A minibinder against a winged helix-turn-helix regulator

An arginine, long and positively charged, projects from a helix of the target, a winged helix-turn-helix transcriptional regulator from Mycobacteriales. The site around it extends across helices, strands and loops.

Target sequence: MERIGLRSPAQLSEVDGSICYCKCMSRRSYQQYCGLAESLDLLGERWTLLIVRDLLTGPKRYTDLHARLTGIGTGLLSERLRDLESAGVIQKAVLPPPAASTVYELTQSGEELRPMLFGLIRWGSKRLGEPGENQAIDAESFALALGARLESKLTGINGLFEFNVDGRPIRLHINDGRITVAASQTASPLATITTDTATLVALNAGTRSLSDALARGDIAGAGDPEAIGALITAFAE

Starting binder, a helical design of 82 residues: GSLTPEQIALVEEALRDLETMENPESYDHLANDMLEPARIALAGGDDADDETRARVVREVQAMTADEQVAELRRLYEEAKAQ

Backbone model:
């Protein structure tokens, strides 16, 4: 079997006779000396920022990414991952036992995109309507929303937290301000926060205050009072 | 273990893409990214112990991409026959 990748001759050009930066002049370059245009040459393809988004909550296997990116084809996901890896934004790693899996993770360069992705999440969240009446928030989506709102404000808080939303537990690690979805439930959480989706939506939209939700019992915390207090303080700011 | 119908469908889609994929780096990535989880699923999936999963990862990484695709096709045909 022969799998030679061929570039279209029409997309190649030669400058100065020696070489090509024709990838920059070929199909996905804006050809502008501008940091935003340069960023979009890499990140502006469909699915690419969603892949980076899904790595903000920790390393993922290929099949984890495919399952979350409903409708992406297997070949396209592979191509996007290769492009991001070639650009130094992500890397493959093999996790040691017990996880023992090949995963994709953000590099140090990829981590620099985190505040920008969170900015996009916050900006886009203002345009969300209410979720469907029966839409449950999955753990990864909750972690992203919480991270976009609070990660910069949670420095110094470390531990396992549980969020019971509509009676469904979501467990998150907070480590030095970073929020990831917990893969194990063997440890006791430092604190458990109990609430529902409607309260979370209203708090995120600013249509209810945290103090009102606490007073009405629509959100409650149990466990380490310092951890709960830190979350309340971070959220109120 | 066995492959679920969802896993079989995913492998089928990937094998079609691998047959027409022209970029060799993308081919190599897709071959590995599909074979490893298929082999882990057959070795017990979530119930496989740590040593079994680590062994599968090492065995898959020792294959060339062409060997990985051949093995993936073999696993697909066996799963489809059941």
């Amino acid at each position: 079997m022969e799998r030679i990748g061929l570039r279209s001759p029409a997309q190649l050009s030669e400058v100065d006779g020696s070489i090509c930066y024709c990838k920059c002049m070929s199909r996905r370059s804006y050809q502008q000396y501008c940091g935003l245009a340069e960023s979009l040459d890499l990140l502006g393809e469909r699915w690419t920022l969603l892949i980076v988004r899904d790595l903000l909550t920790g390393p993922k296997r290929y099949t984890d990414l495919h399952a979350r990116l409903t409708g992406i084809g297997t070949g396209l996901l592979s191509e996007r991952l290769r492009d991001l890896e070639s650009a130094g934004v992500i890397q493959k790693a093999v996790l040691p036992p017990p996880a023992a899996s090949t995963v994709y993770e953000l590099t140090q360069s990829g981590e620099e995109l985190r505040p920008m992705l969170f900015g996009l999440i916050r900006w886009g969240s203002k345009r969300l309507g209410e979720p469907g009446e029966n839409q449950a928030i999955d753990a990864e989506s909750f972690a992203l929303a919480l991270g976009a709102r609070l990660e910069s404000k949670l420095t110094g808080i470390n531990g396992l937290f549980e969020f019971n939303v509509d009676g469904r537990p979501i467990r998150l690690h907070i480590n030095d301000g970073r929020i990831t979805v917990a893969a194990s439930q063997t440890a006791s959480p430092l604190a458990t926060i109990t609430t529902d989706t409607a309260t979370l939506v209203a708090l995120n939209a600013g249509t209810r205050s945290l103090s009102d939700a606490l007073a009405r019992g629509d959100i409650a915390g149990a466990g380490d009072p310092e951890a709960i207090g830190a979350l309340i303080t971070a959220f109120a700011e | 273990g066995s492959l679920t119908p969802e896993q079989i469908a995913l492998v089928e889609e990937a094998l079609r893409d691998l047959e027409t994929m022209e970029n060799p780096e993308s081919y190599d990535h897709l071959a590995n990214d599909m074979l490893e989880p298929a082999r882990i699923a057959l070795a017990g999936g979530d119930d496989a112990d740590d040593e079994t999963r680590a062994r599968v990862v090492r065995e898959v990484q020792a294959m060339t991409a062409d060997e990985q695709v051949a093995e993936l096709r073999r696993l697909y045909e066996e799963a489809k026959a059941q």

All structures and effects on binding are computed estimates, untested by experiment. Each variant is made from the template, the best design so far, and compared with it. Edited residues always belong to the binder.

1. T20I, E25A and Y27N. In helix 2, E25 lies against target R82, while T20 and Y27 make no steady target contact. The variant is predicted to bind less strongly than the template. A25 only grazes R82, and binder L30 loses target Y62. Reduced packing may contribute, though the three edits cannot be separated.

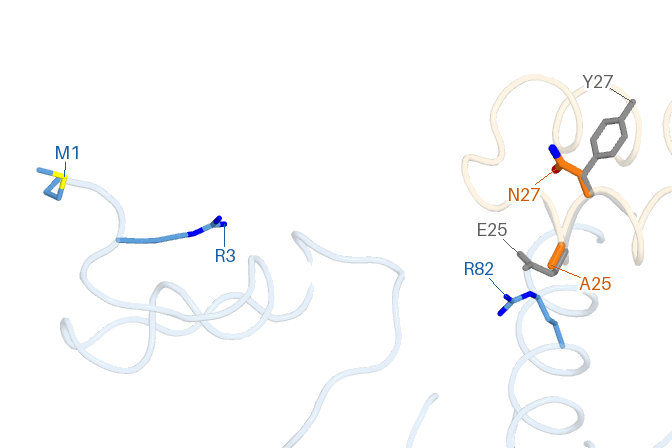
E25A and Y27N with target M1, R3 and R82; old side chains are gray, new ones orange and target residues blue. Each close-up shows one of several predicted models, with close polar atoms joined by dashes; the text follows the consensus of the predictions, so the two can differ.

2. D28E and D33G, both in helix 2. D28 has no steady partner; D33 packs against target Y62 and Y104, hydrogen-bonds to Y104 and forms a salt bridge with K92. The variant binds better in the model and becomes the template. E28 makes no steady contact and G33 scarcely any, and some binder contacts with target T74 and S78 lapse. However, binder H29 gains packing on target S78 and L81 and a hydrogen bond to Y104. Removing the aspartate may let the histidine settle closer.

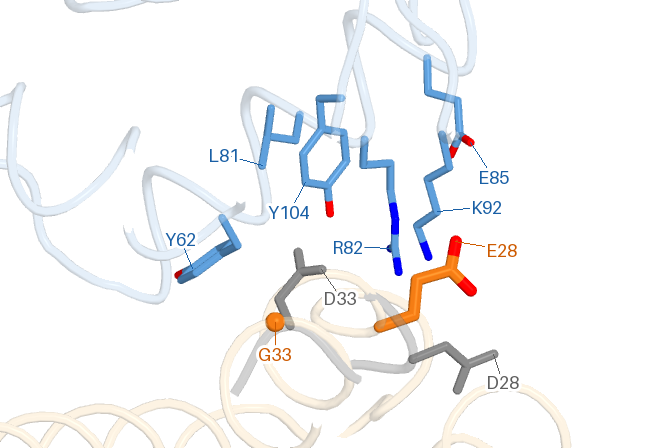
D33G and D28E with target Y62, L81, R82, E85, K92 and Y104.

3. E25R and N32T. In this template, E25 only brushes target R82, and N32 likewise T102. Predicted affinity improves, and both edits are carried forward. R25 packs against R82 and forms a salt bridge with target E85, while T32 rests on T102. Closer packing at either position or the new charge pair could account for the gain.

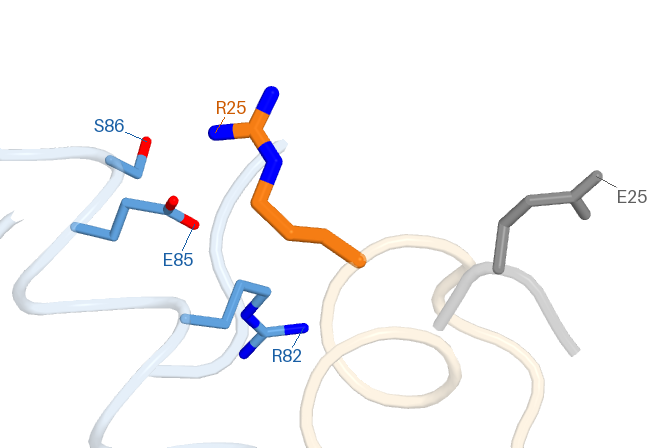
E25R with target R82, E85 and S86, the old binder overlaid on the new pose.

4. L30I and G33S. L30, in helix 2, lies against target Y62 and T74, and its backbone hydrogen-bonds to S78; G33 grazes Y62 and T63. Interaction is expected to be strongly disfavoured. No reliable pose emerges. Isoleucine branches nearer the backbone than leucine, and serine fills space that glycine left open, so either might spoil a close fit.

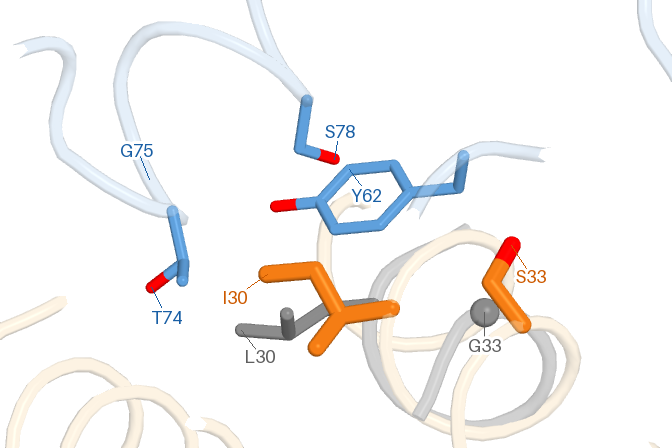
L30I and G33S with target Y62, T74, G75 and S78.

5. S26Q and D50M. S26 sits against target S78, and D50, in helix 3, against loop residue P98. The variant is predicted to bind far less strongly than the template. Q26 makes a backbone hydrogen bond to S78, and M50 touches both P97 and P98. Elsewhere, binder N23, R25 and P37 lose contacts with target R82, E85 and T63, respectively. The longer glutamine may shift helix 2, although the lost charge at position 50 could also matter.

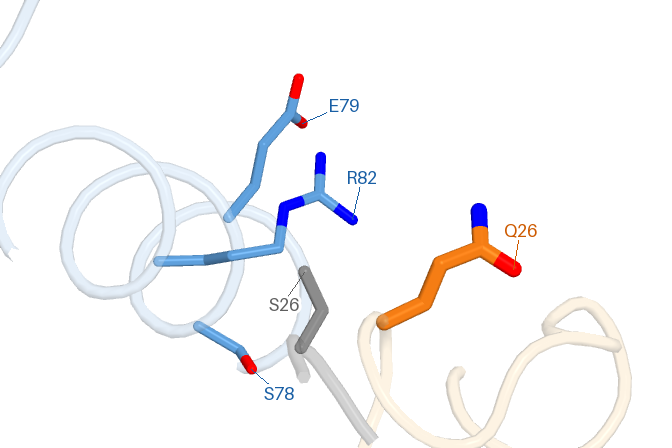
S26Q with target S78, E79 and R82.

6. A14N, H29M and A54I. A14 touches target T74, and A54 skims P97 and A100. H29 nestles among target L81, R82, K92 and Y104, hydrogen-bonding to E85 and Y104. The variant binds much worse in the model. Its placement is uncertain, but methionine cannot reproduce the histidine ring's hydrogen bonds, a plausible cause alongside the two enlarged alanines.

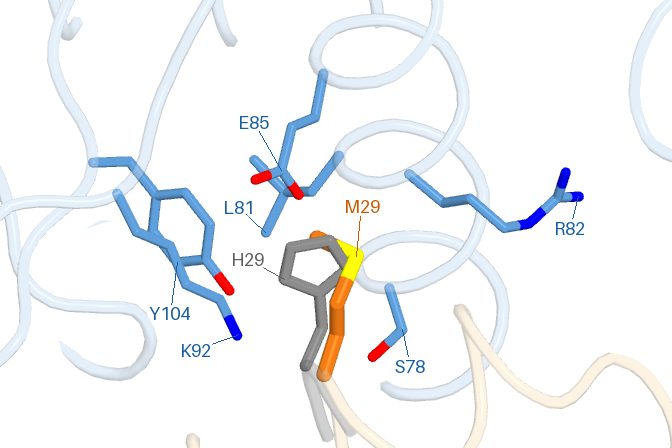
H29M with target S78, L81, R82, E85, K92 and Y104.

7. L10E and D50S. L10, in helix 1, contacts target H66 and T74, and D50 contacts P98. Predicted affinity falls sharply. E10 hydrogen-bonds to H66 but leaves T74, while S50 touches P97 and P98. Binder N23, R25 and S26 also lose contacts with the target helix bearing R82. Adding a charge at position 10 or removing one at 50 may unsettle the pose.

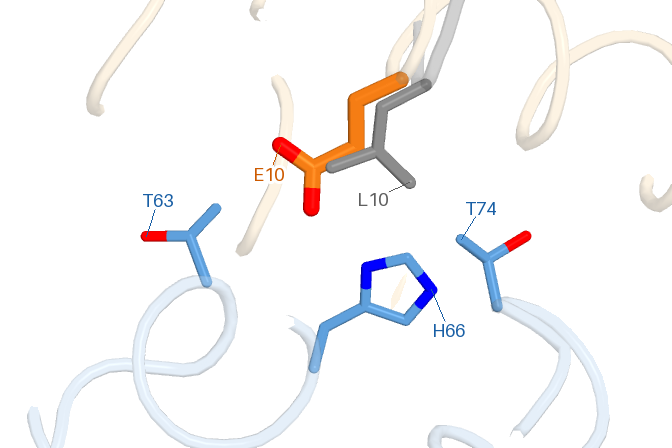
L10E with target T63, H66 and T74.

8. M34W and E36Q, in helix 2. M34 rests on target Y62; E36 lies along S101 and T102, hydrogen-bonding to the side chain and backbone of T102. Interaction is expected to be heavily disfavoured. The model finds no dependable arrangement. Tryptophan may be too bulky beside Y62, and glutamine's neutral amide may be a poorer hydrogen-bond acceptor than the carboxylate.

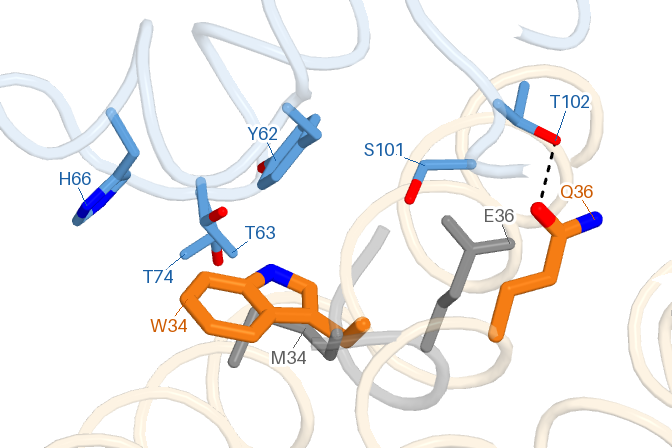
M34W and E36Q with target Y62, T63, H66, T74, S101 and T102.

9. N23D, Y27I and P37F. N23, in the loop before helix 2, touches target R82; Y27 has no steady partner, and P37 touches T63. The variant is predicted to bind more strongly and becomes the template. D23 adds a salt bridge to R82, F37 keeps the T63 contact, and I27 still has no partner. Binder H29 and V57 gain target S78 and S101, respectively, while binder L10 loses its contacts. Pairing an acid with the arginine is a likely benefit, though it is not tested alone.

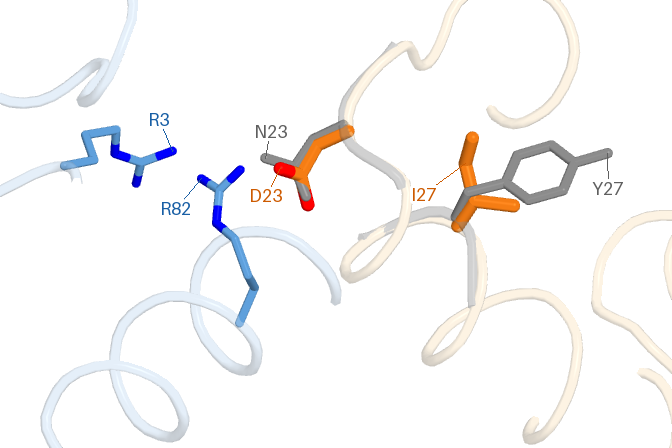
N23D and Y27I with target R3 and R82.

10. A14R and L30A. A14 makes slight contact with target T74, and L30 spans Y62 and T74. The variant binds much worse in the model. No pose is trustworthy. Alanine may leave a gap where leucine covered the tyrosine, or arginine may crowd T74.

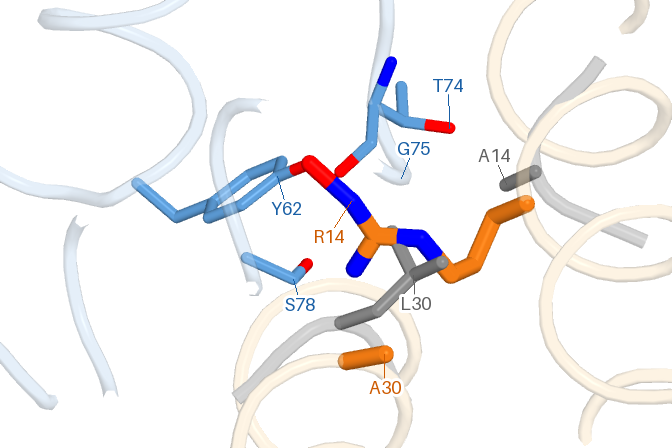
L30A and A14R with target Y62, T74, G75 and S78.

11. R25P and D50E. R25 lies against target R82 and pairs with E85, while D50 touches P98. Predicted affinity is essentially unchanged, and the template stays. P25 keeps the R82 packing without the salt bridge, which therefore seems dispensable. E50 reaches P97 and P98, as methionine and serine did, but retains the negative charge.

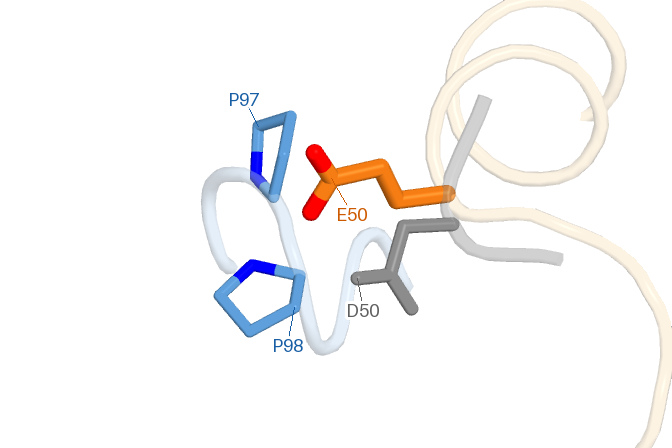
D50E with target P97 and P98.

12. E6K, L18M and S26D. E6 and L18, in helix 1, have no steady target contact; S26 rests on target S78. Interaction is expected to be disfavoured. K6 and M18 remain without partners. D26 forms a salt bridge with target R82, but binder R25 now lies close to that same positive charge. Repulsion, or a tight fit at position 26, may outweigh the new pair.

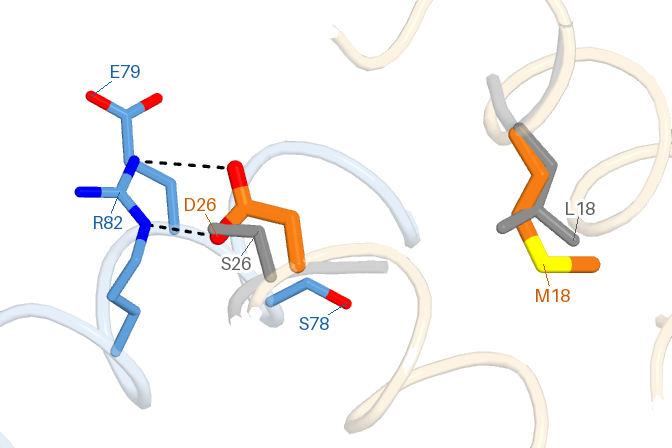
S26D and L18M with target S78, E79 and R82.

13. A14S, G33A and V57A. A14 grazes target T74, G33 grazes Y62 and T63, and V57, in helix 3, packs against S101. The variant is predicted to bind less strongly than the template. S14 still makes little contact, A33 meets Y62, and A57 only brushes target V94 and T102. Binder H29 loses target S78. The methyl added at 33 may hold the helix away, or the smaller residue at 57 may pack too loosely.

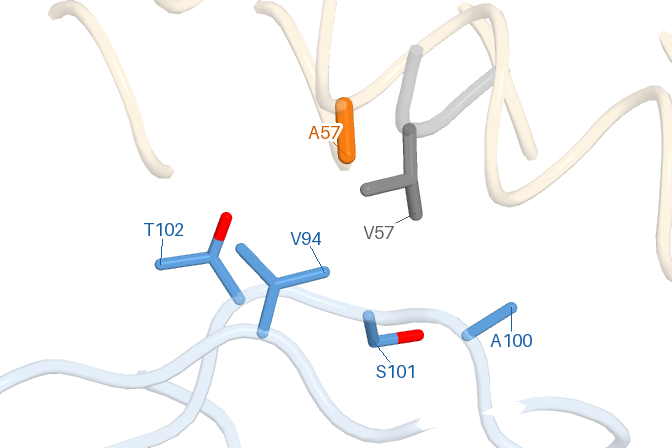
V57A with target V94, A100, S101 and T102.

14. L30E and E36Q. L30 covers target Y62 and T74, and E36 hydrogen-bonds to T102. The variant binds far worse in the model. It has no well-defined pose. Burying a carboxylate in place of leucine is probably costly, but E36Q also appeared in variant 8 and may share responsibility.

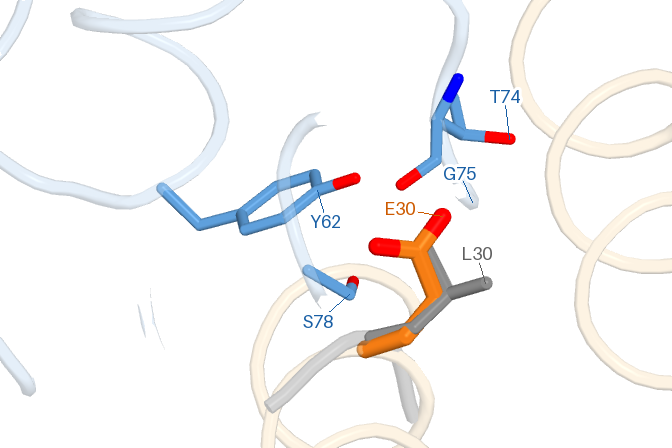
L30E with target Y62, T74, G75 and S78, the variant overlaid on the earlier design's pose.

15. S26Y, H29W and V57T. S26 touches target S78, H29 sits between that helix and strand residues K92 and Y104, and V57 touches S101. Predicted affinity drops steeply. The binder cannot be placed with confidence. Two large aromatic side chains on successive helical turns may overfill the interface, and the threonine's part is unknown.

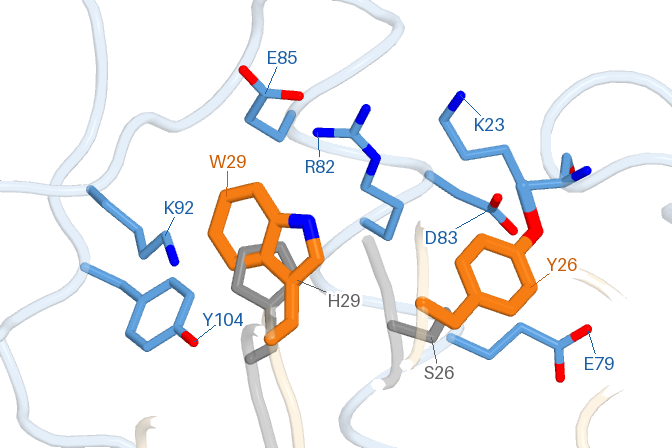
H29W and S26Y with target K23, E79, R82, D83, E85, K92 and Y104.

16. F37P, V60A and D66E. F37 rests on target T63; V60 and D66, in helices 3 and 4, have no steady partners. Interaction is expected to be largely unaffected, so the template is kept. P37 holds the T63 contact. Binder L10 regains target H66 and T74, binder E28 pairs with target K92, and binder V57 loses S101. The phenylalanine thus seems unlikely to explain the gain in variant 9.

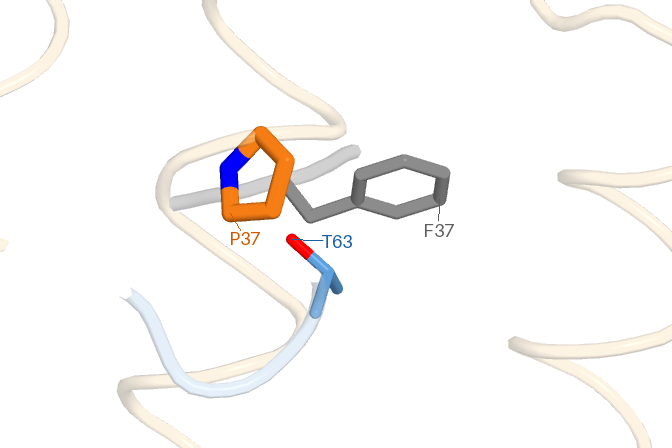
F37P with target T63.

17. E13Q and V57L. E13, in helix 1, packs against target T74 and hydrogen-bonds to its backbone; V57 touches S101. The variant is predicted to bind about as strongly as the template and is not adopted. Q13 loses the hydrogen bond, while L57 spreads over target V94, A100 and S101. The effects may cancel, or both may be small.

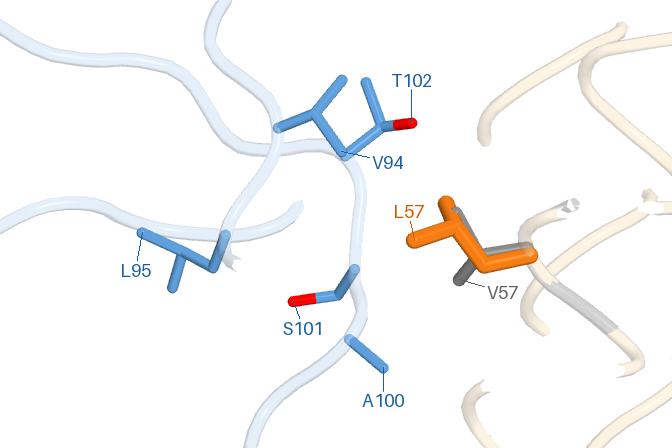
V57L with target V94, L95, A100, S101 and T102, the old binder overlaid on the new pose.

The best design is variant 9, which carries N23D, E25R, Y27I, D28E, N32T, D33G and P37F. It is predicted to bind far better than the starting design, with a confidently modelled interface.

Final sequence: GSLTPEQIALVEEALRDLETMEDPRSIEHLATGMLEFARIALAGGDDADDETRARVVREVQAMTADEQVAELRRLYEEAKAQ

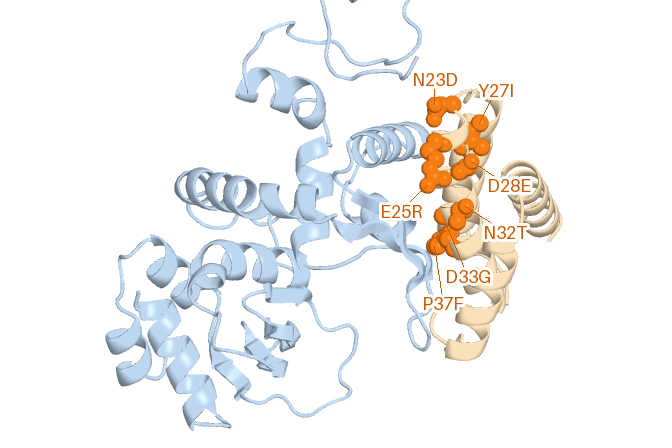
The final complex, with the target pale blue, the binder pale orange and side chains that differ from the start as orange spheres.

The predictions favour an interface carried by binder helix 2, although every variant combines edits, so individual preferences remain inferences. They favour histidine at binder position 29, hydrogen-bonded to target E85 and Y104; leucine at 30 and methionine at 34 against target Y62; and glutamate at 36 for target T102. Small residues suit the close approaches, with serine at 26 and glycine at 33. Target R82 appears best met by an acid at binder position 23 and a side chain that packs against it at 25.

On the flanks, the preferred designs keep binder D17 hydrogen-bonded to target T74 and G75, alanine at 14, an acid at 50, and valine or leucine at 57. Position 37 accepts proline or phenylalanine. The predictions argue against added bulk at binder positions 26, 29, 33 and 34, against replacing L30 or neutralising E36, and against assuming that an extra salt bridge will strengthen binding.